# Reshaping a nanobody against RNA polymerase subunit sigma-70

The target is RNA polymerase subunit sigma-70 from Bacillota, or possibly one domain of it: MRGDYEILTRLRDRDQAALETAIRRYSGYVAAVVKKTLGDDCARQDIEELTADAFVALWANAGKLRDDSDLKYWLAIVVRNASLRRRQKSVSTVPLEENLVFDRTPATQAEKRERIRQVREAVDGLEPVDREIFLRHYFWHQPVQQIAREMDKNSSAIKSRLARGREKLRKILLKEDCPI

The starting nanobody, numbered sequentially rather than by an antibody scheme: EVQLLESGGGLVQPGGSLRLSCAASGFLFLLSAMSWVRQAPGKGPEWVSGISFGGWSTYYADSVQGRFTISRDNSKNTLYLQMNSLRAEDTAVYYCARHKRYGSIGAGSLNGIASRGQGTLVTVSS

Folding the sequences together gives this model.
């Protein structure tokens, strides 16, 4: 049973101290997700609004979440989707998935969207610990030392898991491209 | 059922200090952005300071930057304004204000305010 289960149980009981605990524990991570998704020149107010909205959503939906929910991951999904909706204008972003697994620029917008989708599905297929490390490093641009501190691991272990995760993604993406 | 109850105003000499408090109830204070707004005699309201949800970002009007400090105690649902180096032009009724949107004060303007208290009078006079 995870500390997330205790937080989730208390949230269902409408315990606002549990919400404060969740904010203390995850708001830095959630804010990093927002900033990366919106871009480095985004307004601080947008980061704050989208971050708070994720915790509003957690507060409102705690009764609907499974007992084994990973709250950090759930918050990241919610806030990334909300941030993408706010970013609606022209955005010259190179998604980390595209830089990580492609050695060429996609020729069309449809091809780009499909490759991003493929990489996201492959990342979702990683072991939970490896997925979190990978998302923190490549989607949220956290340096290895910060990931190590926050996940209570040493930097060498983080680097090794990143290297293995990259290789697993390459194998998955090459397999999907193979003819039947 | 939203309530915002300001206290701590009074008469103070120039250069003095006061600490304003605002007791909040009837809403999710923890997720709310909060502000202080003041209205001097014969003038319109002026946004003074704001604080994001959880207290991680603070904002100040140029006229008070470096002299005033906004803070919050989420366990007590209380907003504070520490006012130092007070000047005659700080004389106003000070209002605690809750913003419409969770998280942020927005552009730092009156436009985003959903509700305010009755206010507390601060008089700075020699």
């Amino acid at each position: 049973m995870r500390g997330d289960y205790e937080i989730l149980t208390r949230l269902r009981d409408r315990d606002q101290a549990a919400l404060e605990t969740a904010i203390r524990r995850y708001s830095g991570y959630v804010a990093a997700v927002v900033k990366k998704t919106l871009g480095d020149d985004c307004a601080r107010q947008d980061i704050e609004e989208l971050t708070a909205d994720a915790f509003v959503a957690l507060w409102a939906n705690a009764g609907k979440l499974r007992d084994d929910s990973d709250l950090k991951y759930w918050l990241a999904i919610v806030v990334r989707n909300a941030s993408l909706r706010r970013r609606q204008k022209s955005v010259s972003t190179v998604p980390l998935e595209e830089n990580l697994v492609f050695d060429r620029t996609p020729a069309t917008q449809a091809e780009k969207r499909e490759r991003i989708r493929q990489v996201r599905e492959a990342v979702d297929g990683l072991e939970p610990v490896d997925r979190e490390i990978f998302l923190r490093h490549y989607f949220w641009h956290q340096p290895v030392q910060q990931i190590a501190r926050e996940m209570d691991k040493n930097s060498s272990a983080i680097k090794s898991r990143l290297a293995r995760g990259r290789e697993k993604l390459r194998k998955i993406l090459l397999k999907e491209d193979c003819p039947i | 059922e939203v309530q915002l109850l300001e206290s701590g105003g009074g008469l103070v000499q120039p250069g003095g200090s006061l600490r304003l408090s605002c007791a909040a109830s009837g809403f999710l204070f923890l997720l709310s952005a909060m502000s202080w707004v003041r209205q001097a005699p014969g003038k319109g309201p002026e946004w003074v300071s704001g604080i994001s949800f959880g207290g991680w970002s603070t904002y100040y009007a140029d006229s008070v930057q470096g002299r005033f400090t906004i803070s919050r105690d989420n366990s007590k649902n209380t907003l504070y304004l520490q006012m130092n180096s007070l000047r005659a032009e700080d004389t106003a009724v000070y209002y605690c204000a809750r913003h419409k949107r969770y998280g942020s004060i927005g552009a730092g303007s009156l436009n985003g305010i959903a509700s305010r208290g009755q206010g507390t009078l601060v008089t700075v006079s020699s």

All structures and binding outcomes here are computational predictions, and none has been measured.

## The CDR1 leucines and the CDR2 serines

The first candidate makes the substitution Leu28→Gln in the binder's CDR1, where leucine rests against the target's Gln16 and Trp59. It is predicted to weaken binding. Glutamine hydrogen-bonds to Gln16 but leaves Trp59, and the binder shifts. A polar amide is probably a poor replacement for hydrocarbon beside that aromatic ring, and the starting design remains the running best.

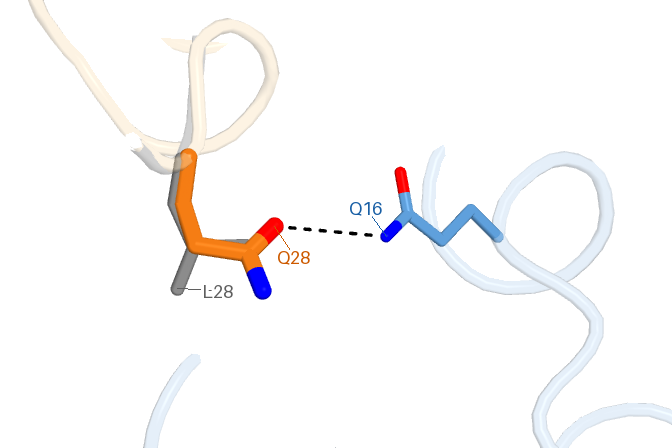
Leu28→Gln near target Gln16, with the old binder overlaid on the new pose; the old side chain is gray, the new one orange and target residues blue. Throughout, dashed lines are the polar contacts of just the one model drawn; the description keeps to bonds found in a majority of the models.

Next come Ser52→Asp and Thr58→Gln in CDR2. Ser52 sits against the target's Glu48, while Thr58 has no consistent partner. The pair is predicted to be damaging. Gln58 also stays out of contact, but Asp52 puts a negative charge beside Glu48, making repulsion the likeliest cause.

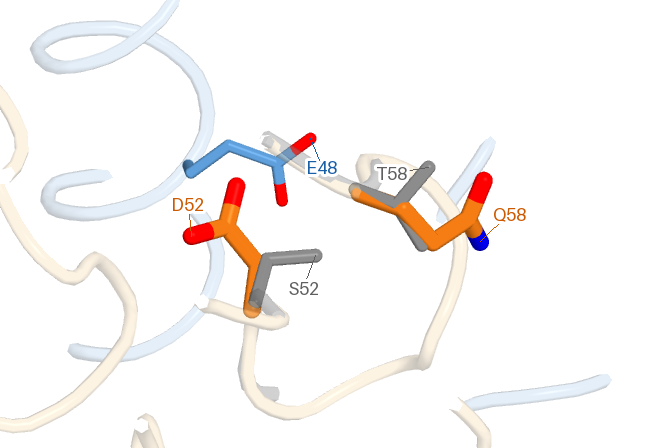
Ser52→Asp and Thr58→Gln, shown with target Glu48.

Leu30→Thr and Ser57→Lys span both loops. Leu30 lies across the target's Leu19, Glu20 and Ile23, and Ser57 hydrogen-bonds to its Glu48. Predicted binding weakens sharply. Thr30 keeps only Glu20, Lys57 merely grazes Glu48, and the binder moves, breaking the salt bridge from its Arg101 to target Glu49. Either substitution could be responsible, but a lysine near an acid clearly does not guarantee a salt bridge.

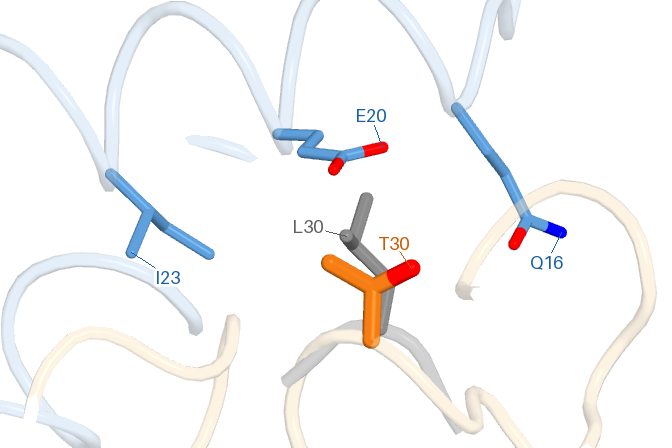
Leu30→Thr with target Gln16, Glu20 and Ile23, the old binder overlaid on the new pose.

## Around the target's Glu48 and Glu49

Phe53→Leu and Arg101→Gly alter a CDR2 ring lying on the target's Glu48, Thr51 and Ala52, and the CDR3 arginine paired with its Glu49. This candidate is predicted to be severely damaging. It cannot be placed reliably on the target, so its contacts are unknown. Giving up an aromatic surface and a salt bridge together plausibly removes too much support.

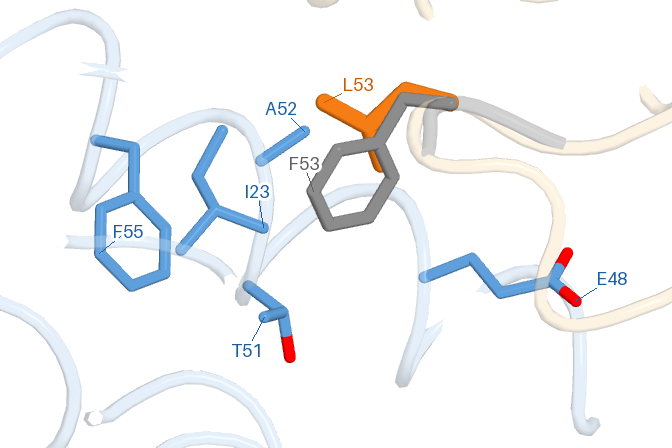
Phe53→Leu overlaid on the earlier design's pose, with target Ile23, Glu48, Thr51, Ala52 and Phe55.

Another candidate combines Arg101→Thr with Gly106→Leu. Arg101 pairs with target Glu49 but also sits near the like-charged target Arg86, while Gly106 brushes target Gln45 and Glu49. Together the substitutions are predicted to weaken binding. Neither new residue holds a steady contact. The salt bridge may be worth more than any relief from Arg86, though losing glycine's flexibility could also matter.

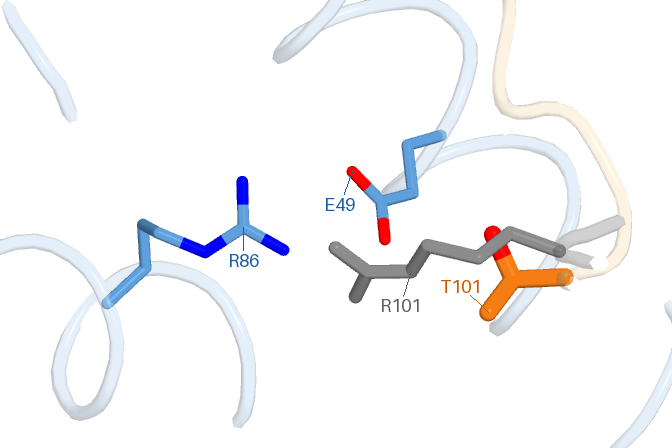
Arg101→Thr with target Glu49 and Arg86.

Leu28→Asn comes with Gly103→Glu. The leucine contacts the target's Gln16 and Trp59, and the CDR3 glycine lightly touches its Glu48 and Ala52. The prediction is for much weaker binding. Asn28 hardly reaches Gln16 and loses Trp59, Glu103 forms a backbone hydrogen bond with target Glu49, and the binder shifts. As with glutamine, an amide at 28 seems to sacrifice useful packing, and an extra acid near the target's glutamates may compound the loss.

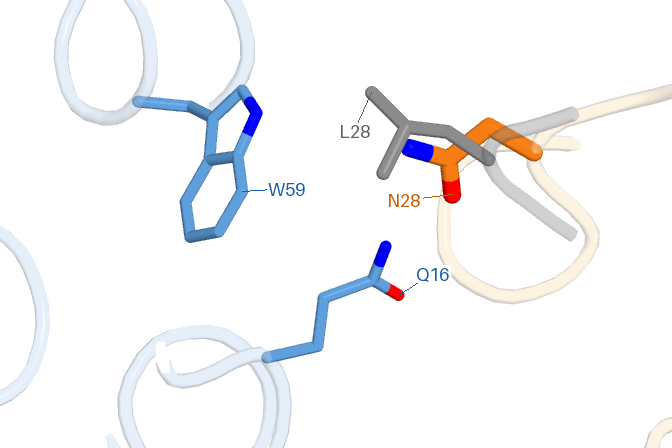
Leu28→Asn with target Gln16 and Trp59.

## The surface around the target's Ile23

Gly54→Leu and Gly106→Pro replace two binder glycines, the first without a steady contact and the second skimming target Gln45 and Glu49. The combination is predicted to be advantageous and becomes the running best. Leu54 reaches target Ile23, while Pro106 has no lasting partner, and the binder's Ser104 moves its contact from target Glu49 to Glu48. Added hydrophobic contact, a stiffer CDR3 or both could explain the gain.

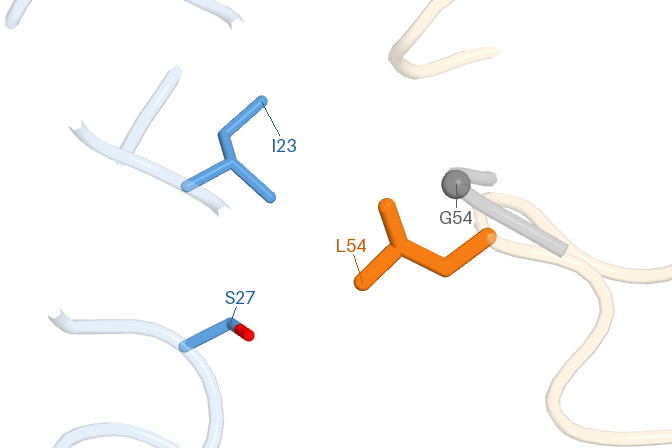
Gly54→Leu with target Ile23 and Ser27.

On that background come Leu30→Arg and Ile105→Val. Leu30 covers the target's Leu19, Glu20 and Ile23, whereas Ile105 only grazes its Gln45. These are predicted to weaken binding. Arg30 gains a salt bridge to Glu20 but leaves Leu19, and Val105 makes a backbone hydrogen bond with Gln45. Losses elsewhere may outweigh the new bonds: binder Ser104 lets go of target Glu48, and binder Leu31 of target Ala52.

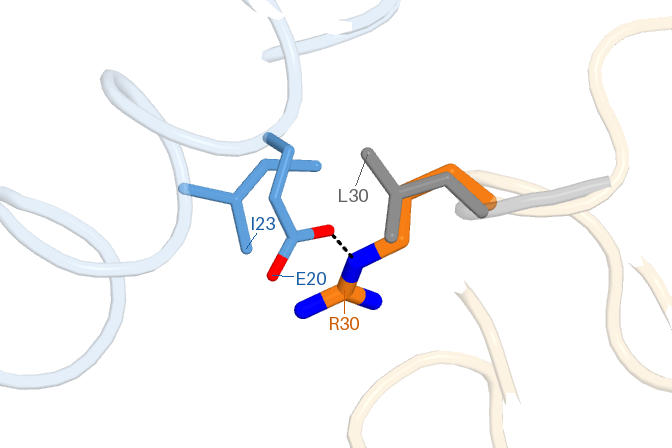
Leu30→Arg with target Glu20 and Ile23, the old binder overlaid on the new pose.

Phe53→Trp and Trp56→Arg change two CDR2 aromatics. Phe53 meets the target's Glu48, Thr51 and Ala52, and Trp56 its Ser27, Ala31 and Thr51. This pair is predicted to strengthen binding, and both substitutions are carried forward. Trp53 keeps Thr51 and Ala52 and extends to target Ile23 and Phe55, while Arg56 only brushes target Arg44 and Glu48. The larger ring may fill the hydrophobic surface better, although arginine's charge could also help near the target's acids.

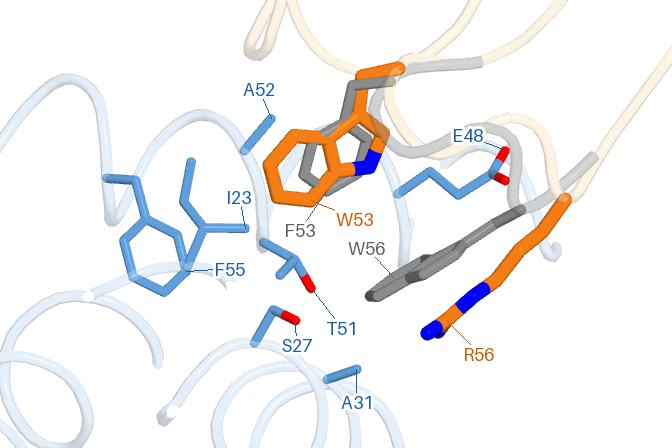
Phe53→Trp and Trp56→Arg with target Ile23, Ser27, Ala31, Glu48, Thr51, Ala52 and Phe55.

## The polar patch under CDR3 and the hydrophobic patch under CDR1

Ser104→Asn alters a binder serine that touches target Gln45 and hydrogen-bonds to target Glu48. On its own, it is predicted to be damaging. Asparagine keeps both interactions and also rests against Glu48, so the contacts do not explain the result.

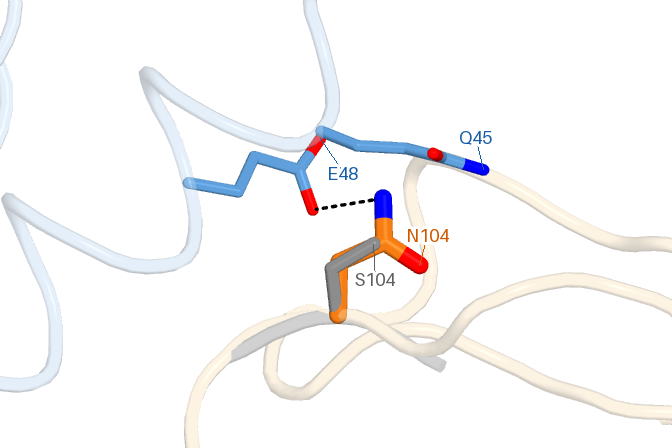
Ser104→Asn with target Gln45 and Glu48.

Leu31→Val shortens a CDR1 side chain nestled among the target's Leu19, Phe55 and Val56. The substitution is predicted to be advantageous and joins the running best. Val31 touches only Val56, but the binder's Leu28 now reaches Leu19. The smaller residue may let the loop settle more comfortably, even though it makes less contact itself.

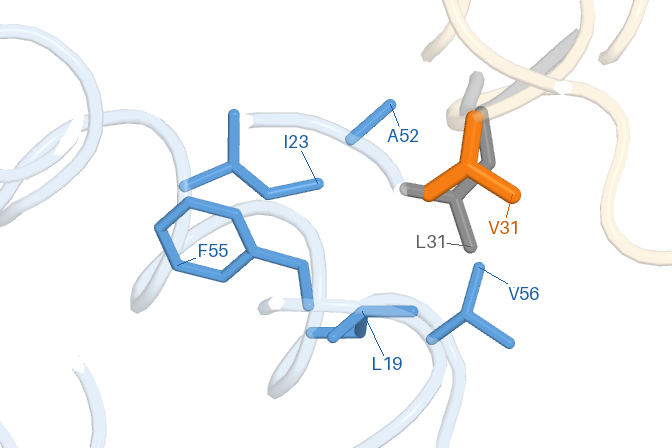
Leu31→Val with target Leu19, Ile23, Ala52, Phe55 and Val56.

Leu30→Ile is paired with Ser104→Arg. Leu30 still spans the target's Leu19, Glu20 and Ile23, and Ser104 sits against its Gln45 and Glu48, hydrogen-bonding to the latter. Binding is predicted to weaken greatly. Ile30 keeps leucine's partners, which points suspicion at Arg104. It forms salt bridges with target Asp46 and Glu49, but loses Glu48 and approaches the positive target Arg86. The hydrogen bond from binder Tyr59 to target Gln45 also disappears, suggesting that a long side chain disturbs this polar network.

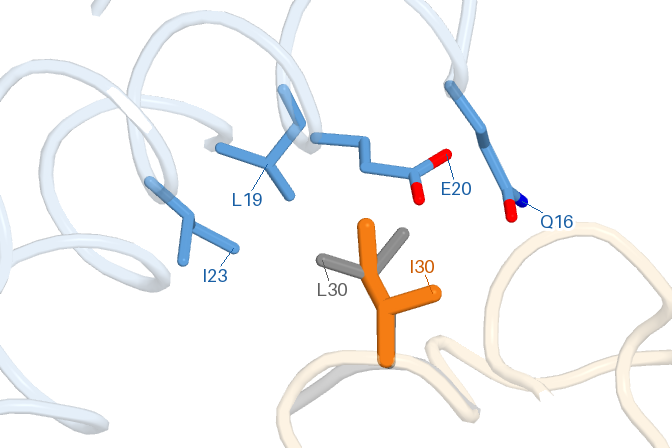
Leu30→Ile with target Gln16, Leu19, Glu20 and Ile23.

Leu30→Arg and Val31→Leu change neighbours that contact the target's Leu19, Glu20 and Ile23, and its Val56, respectively. The candidate is predicted to be damaging. Arg30 again trades Leu19 for a salt bridge to Glu20. Leu31 spreads over target Ile23, Ala52, Phe55 and Val56, while binder Leu28 loses target Gln16 and Leu19. Undoing the valine substitution could account for some or all of the decline.

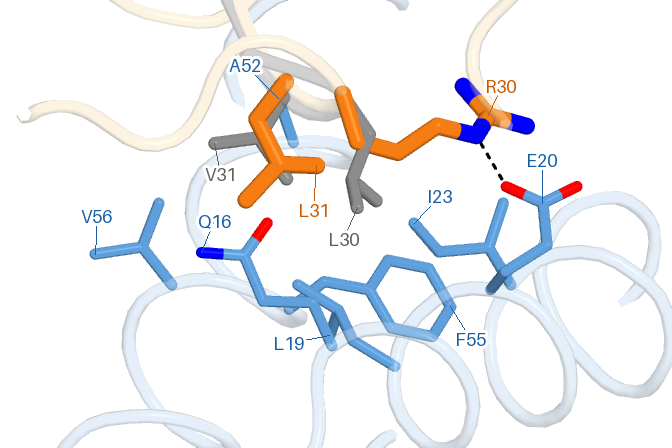
Val31→Leu and Leu30→Arg with target Gln16, Leu19, Glu20, Ile23, Ala52, Phe55 and Val56.

Leu54→Ile and Gly103→Tyr act on lightly engaged binder positions. Leu54 by now only skims the target's Ile23 and Ser27, and Gly103 its Glu48, Glu49 and Ala52. They are predicted to weaken binding substantially. Ile54 settles against Ile23 and Tyr103 against Glu49, but the binder shifts, and its Ser57, Tyr59 and Ser104 lose hydrogen bonds to target Glu48 or Gln45. There may be little room at 103, which would also fit the earlier glutamate, though neither was tested alone.

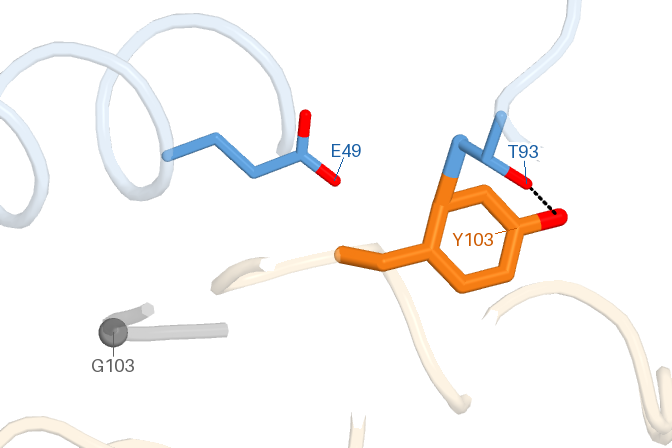
Gly103→Tyr with target Glu49 and Thr93, the old binder overlaid on the new pose.

Leu30→Gly and Ile105→Val remove the side chain covering target Leu19, Glu20 and Ile23, and trim one that brushes target Gln45. The pair is predicted to be tolerated, with no clear change, so the running best stays. Gly30 makes only glancing contact with Glu20 and Ile23, Val105 has no steady partner, and binder Ser104 loses its hydrogen bond to target Glu48. The contacts do not explain why this costs so little, but it suggests that neither Leu30 nor that bond is indispensable.

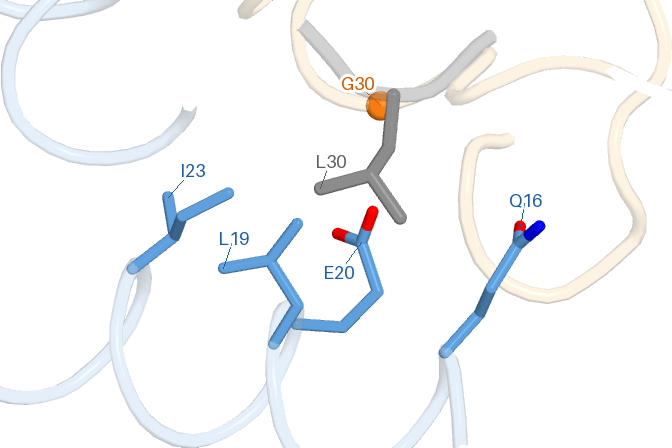
Leu30→Gly with target Gln16, Leu19, Glu20 and Ile23.

## The interface as a whole

The best design overall carries Leu31→Val, Phe53→Trp, Gly54→Leu, Trp56→Arg and Gly106→Pro. Its interface is modelled with confidence, and its predicted binding is far better than the starting nanobody's.

Its sequence: EVQLLESGGGLVQPGGSLRLSCAASGFLFLVSAMSWVRQAPGKGPEWVSGISWLGRSTYYADSVQGRFTISRDNSKNTLYLQMNSLRAEDTAVYYCARHKRYGSIPAGSLNGIASRGQGTLVTVSS

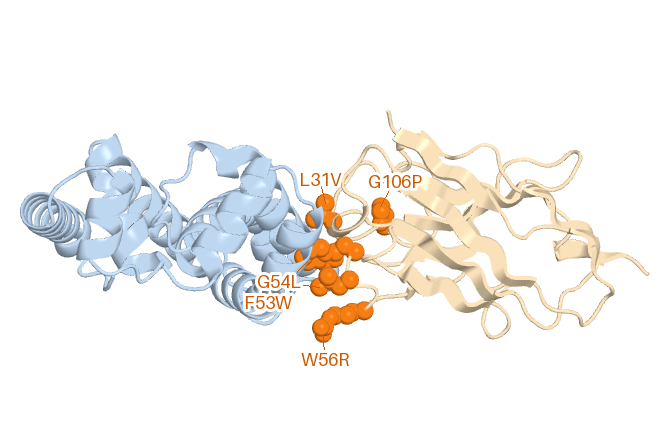
The final complex, with the target pale blue, the binder pale orange and side chains that differ from the start as orange spheres.

On the target's hydrophobic surface, the predictions favor nonpolar side chains of fitting size: binder Leu28 against target Leu19 and Trp59, a compact Val31 against target Val56, and a broad Trp53 across target Ile23, Thr51, Ala52 and Phe55. Only the valine's benefit is isolated, since Trp53 arrives with Arg56, and Leu54 with Pro106. Binder Tyr102, never varied, also rests on Val56, while binder Leu30 seems less important than its contacts suggest.

On the polar side, they favor small binder serines at 52, 57 and 104 around target Glu48, with binder Tyr59 bonding to target Gln45 and binder Arg101 pairing with target Glu49. They argue against amides at binder position 28 and larger residues at 104 and, on the evidence of paired substitutions, against an acid at 52, arginine at 30 and bulk at 103. New salt bridges are not predicted to pay off in these candidates, where they come at the expense of existing contacts.